Biochemist: The target is the Rieske (2Fe-2S) region from Rhodospirillum rubrum: MAAARSVQALCALADLGDPGARGLRVSDGDGLPLRLVVVRRGQGVFGYVNSCPHNHIPLDFRPDDFFDLDHRYIQCATHGALFLIDSGLCVEGPCKGDRLRPIALSVRDGIVFGEIP

The starting antibody Fv is: VH: DVQLQESGPSLVKPSQTLSLTCSVTGDSITSDYWSWIRKFPGNRLEYMGYVNYDGSTYYNPSLKSRISITRDTSKNQYYLDLNSVTTEDTATYYCANSSLAYWGQGTLVTVSA VL: DIVLTQSPATLSVTPGNSVSLSCRASQSIHDVLHWYQQKSHESPRLLIKYAITRLSGIPSRFSGSGSGTDFTLSINSVETEDFGMYFCQQGLTKNYTFGGGTKLEIK

Co-folded model of the target and the binder:
Amino acid sequence: MAAARSVQALCALADLGDPGARGLRVSDGDGLPLRLVVVRRGQGVFGYVNSCPHNHIPLDFRPDDFFDLDHRYIQCATHGALFLIDSGLCVEGPCKGDRLRPIALSVRDGIVFGEIP
Amino acid sequence: DVQLQESGPSLVKPSQTLSLTCSVTGDSITSDYWSWIRKFPGNRLEYMGYVNYDGSTYYNPSLKSRISITRDTSKNQYYLDLNSVTTEDTATYYCANSSLAYWGQGTLVTVSA
Amino acid sequence: DIVLTQSPATLSVTPGNSVSLSCRASQSIHDVLHWYQQKSHESPRLLIKYAITRLSGIPSRFSGSGSGTDFTLSINSVETEDFGMYFCQQGLTKNYTFGGGTKLEIK
């Protein structure tokens, strides 16, 4: 089993709307690029790898456009799949029952940190 | 507009296989996943399963060994086979799209000796 | 399986009055709950998706509320065409489940 090896500062909490989402690019433990999304809703912040479980394409065509029209779900722009914000579970679309890959987040002194694998 | 229509026998004998066809117009069956639902006497609805755009399937565990959902993309049709039926399988059978927004008209199937 | 319990089983109402129909889930389903109307000899008709979102063409007298485990369908000023069966359905899991239904009938 592999433990998380790198905790990186991702963004300021104040720079996220409520609800809000931001796409980020970081390097993983092997130096390879990794696309992330950070989502804020109310008291919660949630992190995921920005890759649809169905086809491994990023969720957003337009940068940082990660929500459905009502801002209640994370939405894949390619196939319209809907994911629960707080778990990444797919509830509509071809990958129903699959999940976005989670990234553990923490908030310290107004900064969102992620445990990058 | 998507339209769905069920067809098949209205009477099936116990132990036989119930076989139904859903004909889809207004959309290709490769663009969505497609469901079967049944309504028992007494207004109880049961989701039976689906066939996905790539031919993969999901089946309600309560039906797992008896159900098969297949498709023919050249005819734009998908099918329900329910094996070894009993009188408890008497119901109105519906086909529907993935979101259950478009339903066929339903077909009553009676299982009786 | 996620069990949906609808209450009451039957509602008798005079046209013009308002009603509320309850659907309770055995565990949280977030807001992934859908409401259907089914009249005699017709197929189910989707009214409300994701707890609150009314489909195009559904009269504004229909509204949905709730999240988690407790959900309500409200019909403001019931009309004669509204009588029939109402079902809730959870879409959280692949094995969709339905409530037992509420029959709305004329008083």

All structures and effects on binding here are computed estimates, untested by experiment.

Numbering each chain sequentially, what happens with VL D31M, L92I and Y96E?

Structural biologist: VL D31 forms a salt bridge with target R72 and a hydrogen bond with target Y73, while VL L92 and Y96 rest against target L89 and K96, respectively. The variant ranks far lower than the start, our first reference. No reliable pose emerges. Losing the salt bridge may contribute, but the mutations cannot be separated.

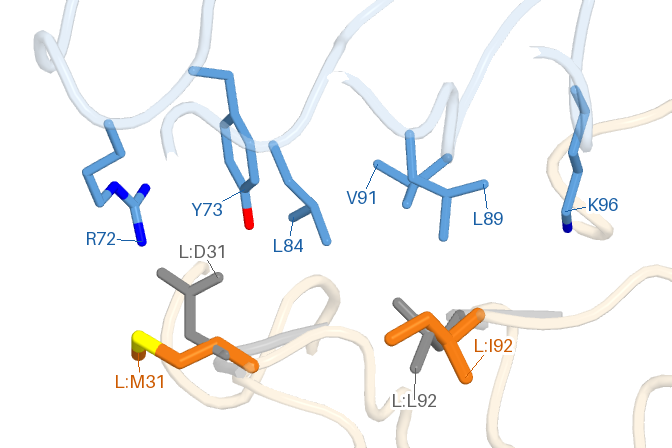
VL L92I and D31M near target R72, Y73 and L89, with old side chains gray, new ones orange and target residues blue. Here and below, any dashes link polar atoms that lie close in one sampled model; the text counts only contacts that most of the models share.

Biochemist: And VL L92I alone?

Structural biologist: It replaces the leucine touching target L89, and the modelled interface deteriorates. The binding mode becomes uncertain. Isoleucine is similarly hydrophobic but branches nearer the backbone, so shape probably matters here.

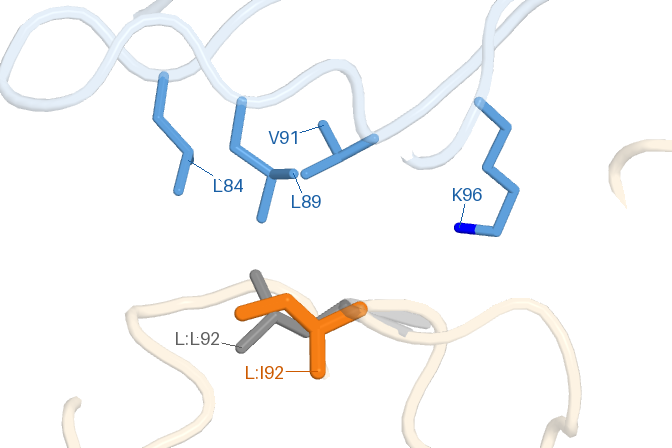
VL L92I beside target L84, L89 and V91.

Biochemist: What about VH N52E?

Structural biologist: The asparagine only grazes target P94. Glutamate comes out far behind in the prediction, without a dependable pose. A longer, charged side chain may fit poorly beside that loop.

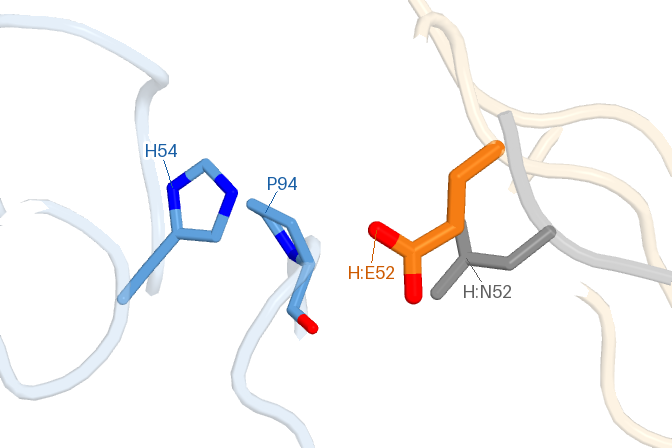
VH N52E near target H54 and P94.

Biochemist: How does VH Y53L fare with VL Y50Q and L92R?

Structural biologist: VH Y53 hydrogen-bonds to target H54 and lies against it and P94. VL Y50 contacts target Y73 and L82, hydrogen-bonds to E92, and makes a backbone hydrogen bond with R72. VL L92 meets target L89. The variant underperforms badly in silico and cannot be placed reliably. Removing two rings and putting charge beside a leucine could each be costly.

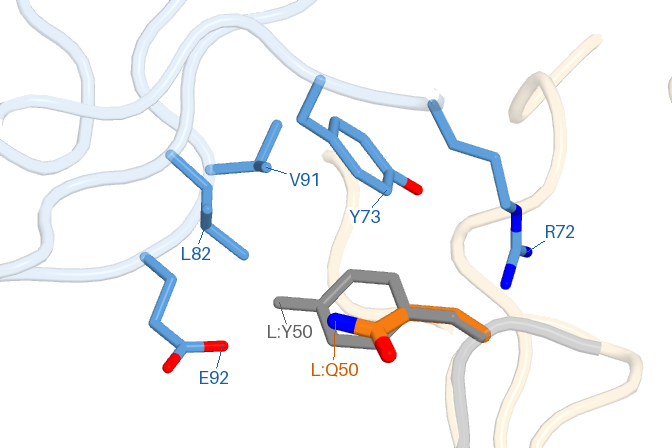
VL Y50Q, laid onto the reference pose, with target R72, Y73, L82 and E92.

Biochemist: What does VH Y33F do?

Structural biologist: The tyrosine just brushes target G93 and K96. The modelled interface improves greatly, making this the reference. Phenylalanine now sits against K96. Dropping the hydroxyl probably lets the ring settle along the lysine's hydrocarbon stem.

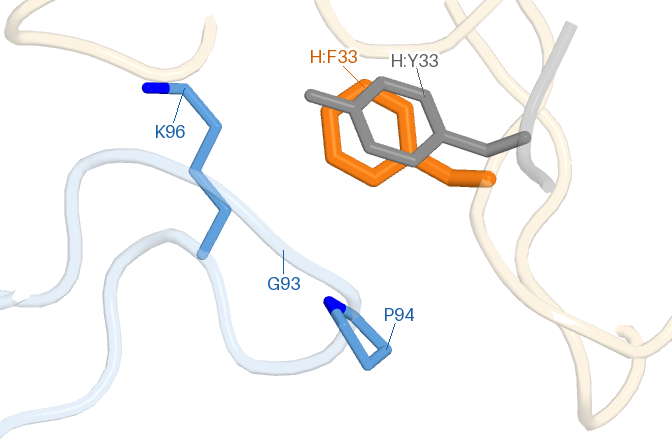
VH Y33F beside target G93, P94 and K96.

Biochemist: Next, VH Y50K with VL Y50F and I52V?

Structural biologist: VH Y50 skims target K96, VL Y50 has its contacts around target Y73 and E92, and VL I52 leans on target R72. This ranks much lower, with no trustworthy pose. The new lysine might repel K96, and phenylalanine lacks the hydroxyl to bond with E92.

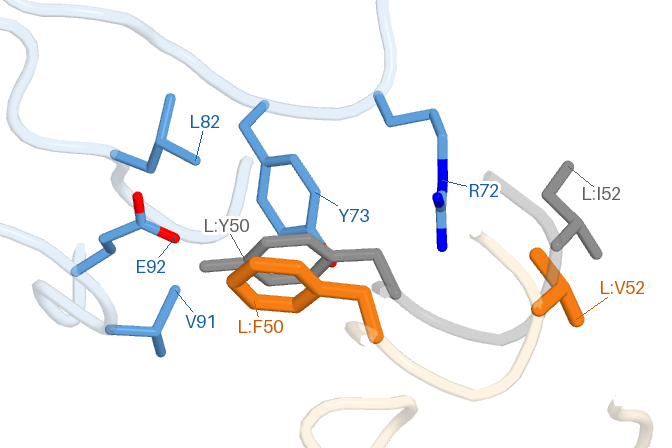
VL Y50F and I52V near target R72, Y73 and E92.

Biochemist: And VH S31V and N52W with VL I52W?

Structural biologist: In the reference, VH S31 lightly touches target P94, VH N52 hydrogen-bonds to that proline's backbone, and VL I52 contacts target R72. The modelled interface deteriorates sharply. The pose is unresolved, but tryptophan at VH 52 plausibly crowds the loop and disrupts the hydrogen bond.

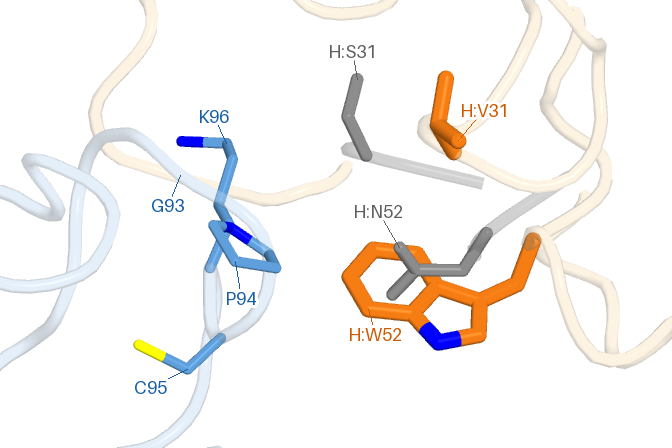
VH N52W and S31V beside target G93, P94 and K96.

Biochemist: What about VL G91A, L92F and Y96W?

Structural biologist: VL G91 makes a backbone hydrogen bond with target K96, VL Y96 lies against that lysine, and VL L92 touches target L89. The variant comes out well behind in the prediction. Each replacement is larger, so CDR-L3 may be overfilled, though there is no firm pose to confirm it.

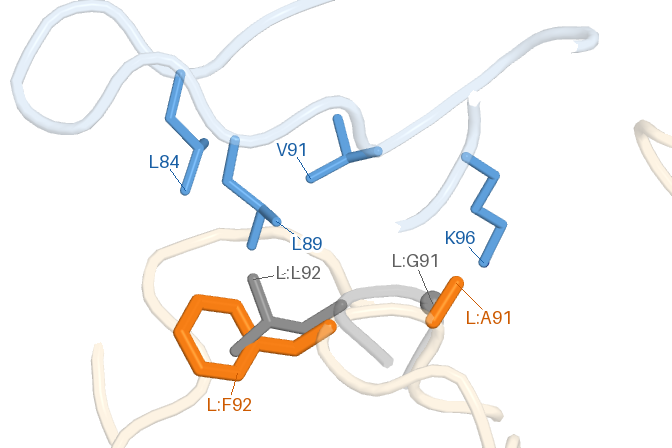
VL L92F and G91A near target L89, V91 and K96.

Biochemist: How do VL I52F, K94R and Y96D compare?

Structural biologist: VL I52 rests on target R72, VL K94 grazes target K96 and G97, and VL Y96 contacts target K96. The variant outperforms the reference in silico and replaces it. VL F52 keeps the R72 contact. VL R94 lies along target K96 and G97, hydrogen-bonds to the K96 backbone and forms a salt bridge with D98. VL D96 pairs with the charge of target K96. Complementary charges probably help, although no mutation is isolated, and the earlier variant containing VL Y96E shows that an acid there is no guarantee.

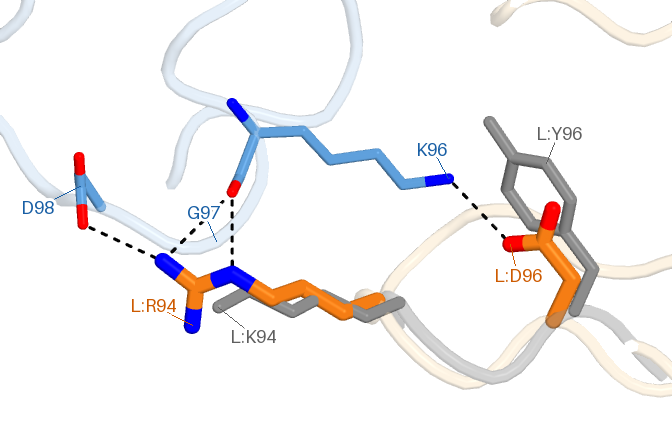
VL K94R and Y96D with target K96, G97 and D98.

Biochemist: What follows from VH Y53A with VL V32L and R94D?

Structural biologist: VH Y53 covers target H54 and P94, VL V32 touches target Y73 and V91, and VL R94 engages target K96 through D98. This ranks far lower and yields no convincing pose. Aspartate facing D98 likely turns attraction into repulsion, while alanine gives up the ring's surface.

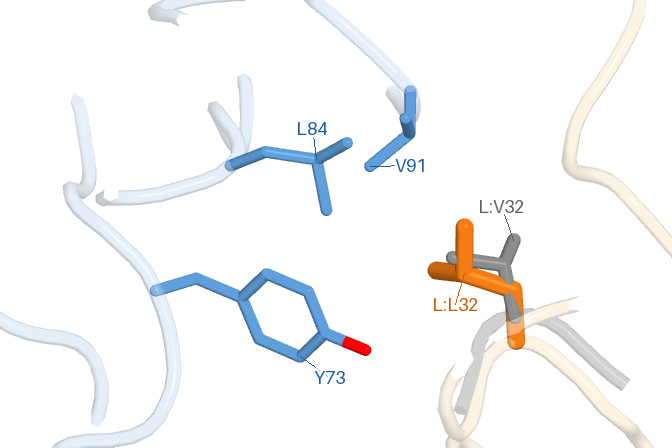
VL V32L near target Y73, L84 and V91.

Biochemist: And VH Y53L with VL D31T and L92I?

Structural biologist: VH Y53 contacts target H54 and P94, VL D31 bonds with target R72 and Y73, and VL L92 meets target L89. The variant underperforms by a wide margin in silico. VH L53 retains only P94, and VL I92 shifts to target L84. VL T31 hydrogen-bonds to R72 and Y73, but cannot form the salt bridge. All three changes could contribute.

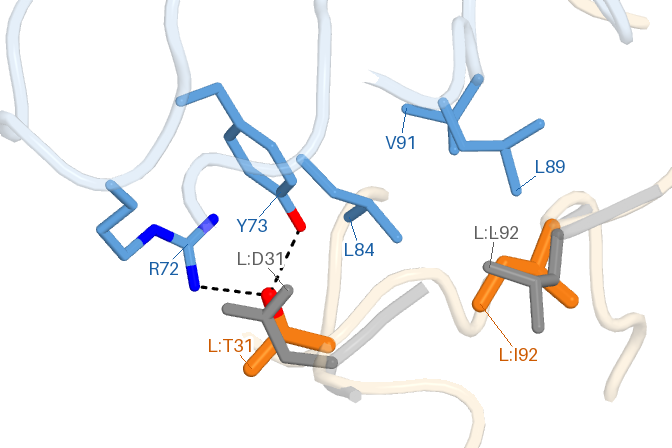
VL L92I and D31T with target R72, Y73, L84 and L89.

Biochemist: What about VH F33L and Y53F with VL F52H?

Structural biologist: VH F33 sits against target G93 and K96, VH Y53 against target H54 and P94, and VL F52 against target R72. The variant comes out behind in the prediction. VH F53 keeps both partners, and VL H52 adds a hydrogen bond to R72. VH S99 gains contact with target E92, and VL K49 forms a salt bridge to it. However, VH L33 only skims target G93, P94 and K96, so losing that ring may outweigh the gains.

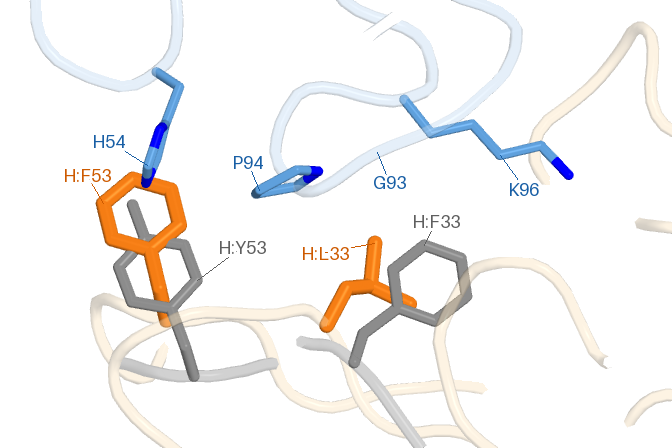
VH Y53F and F33L near target H54, G93, P94 and K96.

Biochemist: How about VH D32T and Y58F with VL D31E?

Structural biologist: Neither VH residue has a stable target contact, while VL D31 pairs with target R72 and hydrogen-bonds to Y73. This ranks higher and becomes the reference. VL E31 keeps the salt bridge but loses the hydrogen bond, VH T32 brushes target G93 and P94, and VH F58 still makes no lasting contact. These contacts do not clearly explain the gain.

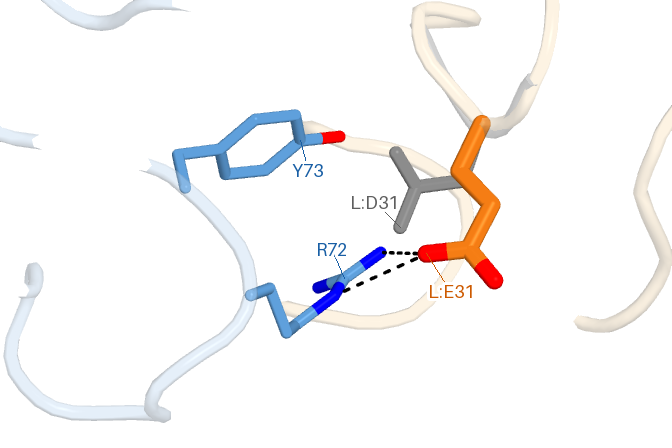
VL D31E beside target R72 and Y73.

Biochemist: And VH F33S with VL Y50Q and R94F?

Structural biologist: VH F33 lies on target G93 and K96. VL Y50 spans target R72, Y73, L82, V91 and E92, and VL R94 reaches target K96, G97 and D98. The modelled interface deteriorates severely, leaving no credible pose. Losing two aromatic contacts and a salt bridge together is a likely cause.

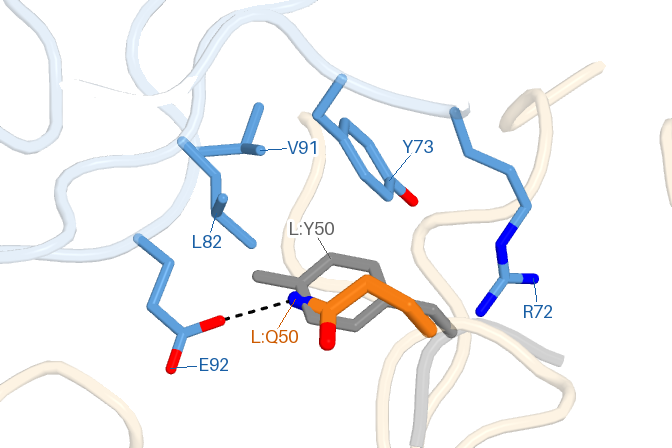
VL Y50Q near target Y73, L82, V91 and E92.

Biochemist: What happens with VH N52M and Y53F plus VL T93V?

Structural biologist: VH N52 hydrogen-bonds to the backbone of target P94, VH Y53 touches target H54 and P94, and VL T93 makes a backbone hydrogen bond with target K96. The variant ranks much lower. VL V93 preserves its bond, but VH M52 merely rests on P94, and VH F53 loses steady contact. Since F53 kept its partners earlier, replacing the asparagine may be what unsettles this loop.

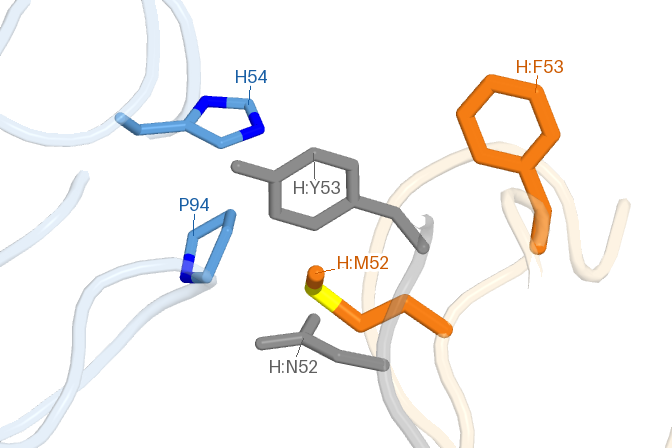
VH Y53F and N52M near target H54 and P94.

Biochemist: Which design is best overall?

Structural biologist: The one carrying VH D32T, Y33F and Y58F with VL D31E, I52F, K94R and Y96D. It far outperforms the start in silico, with moderate confidence in its modelled interface. Its sequence is: VH: DVQLQESGPSLVKPSQTLSLTCSVTGDSITSTFWSWIRKFPGNRLEYMGYVNYDGSTFYNPSLKSRISITRDTSKNQYYLDLNSVTTEDTATYYCANSSLAYWGQGTLVTVSA VL: DIVLTQSPATLSVTPGNSVSLSCRASQSIHEVLHWYQQKSHESPRLLIKYAFTRLSGIPSRFSGSGSGTDFTLSINSVETEDFGMYFCQQGLTRNDTFGGGTKLEIK

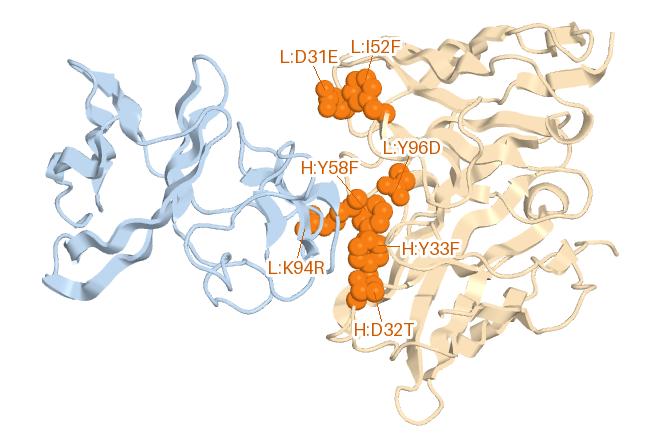
The final complex, with the target pale blue, the binder pale orange and side chains that differ from the start as orange spheres.

Biochemist: So what does this target want from a binder?

Structural biologist: Around target K96, the predictions favor phenylalanine at VH 33, the clearest isolated gain. They also favor aspartate at VL 96 and arginine at VL 94, facing target K96 and D98, with VL G91 and T93 supplying backbone hydrogen bonds. Target R72 suits an acid at VL 31, a ring at VL 52 and hydrogen bonding from VL T53.

Over the target's hydrophobic strand residues, the predictions favor keeping VL Y50 on L82 and V91, VL V32 on V91, VL H30 on L84 and VL L92 on L89. Near target P94, they favor the small, polar VH N52 and aromatic VH Y53.

They argue against isoleucine at VL 92 and glutamate at VH 52, each unfavorable alone. More tentatively, because those mutations come in groups, avoid removing the interface rings, enlarging several CDR-L3 residues together or giving up the charge pairs.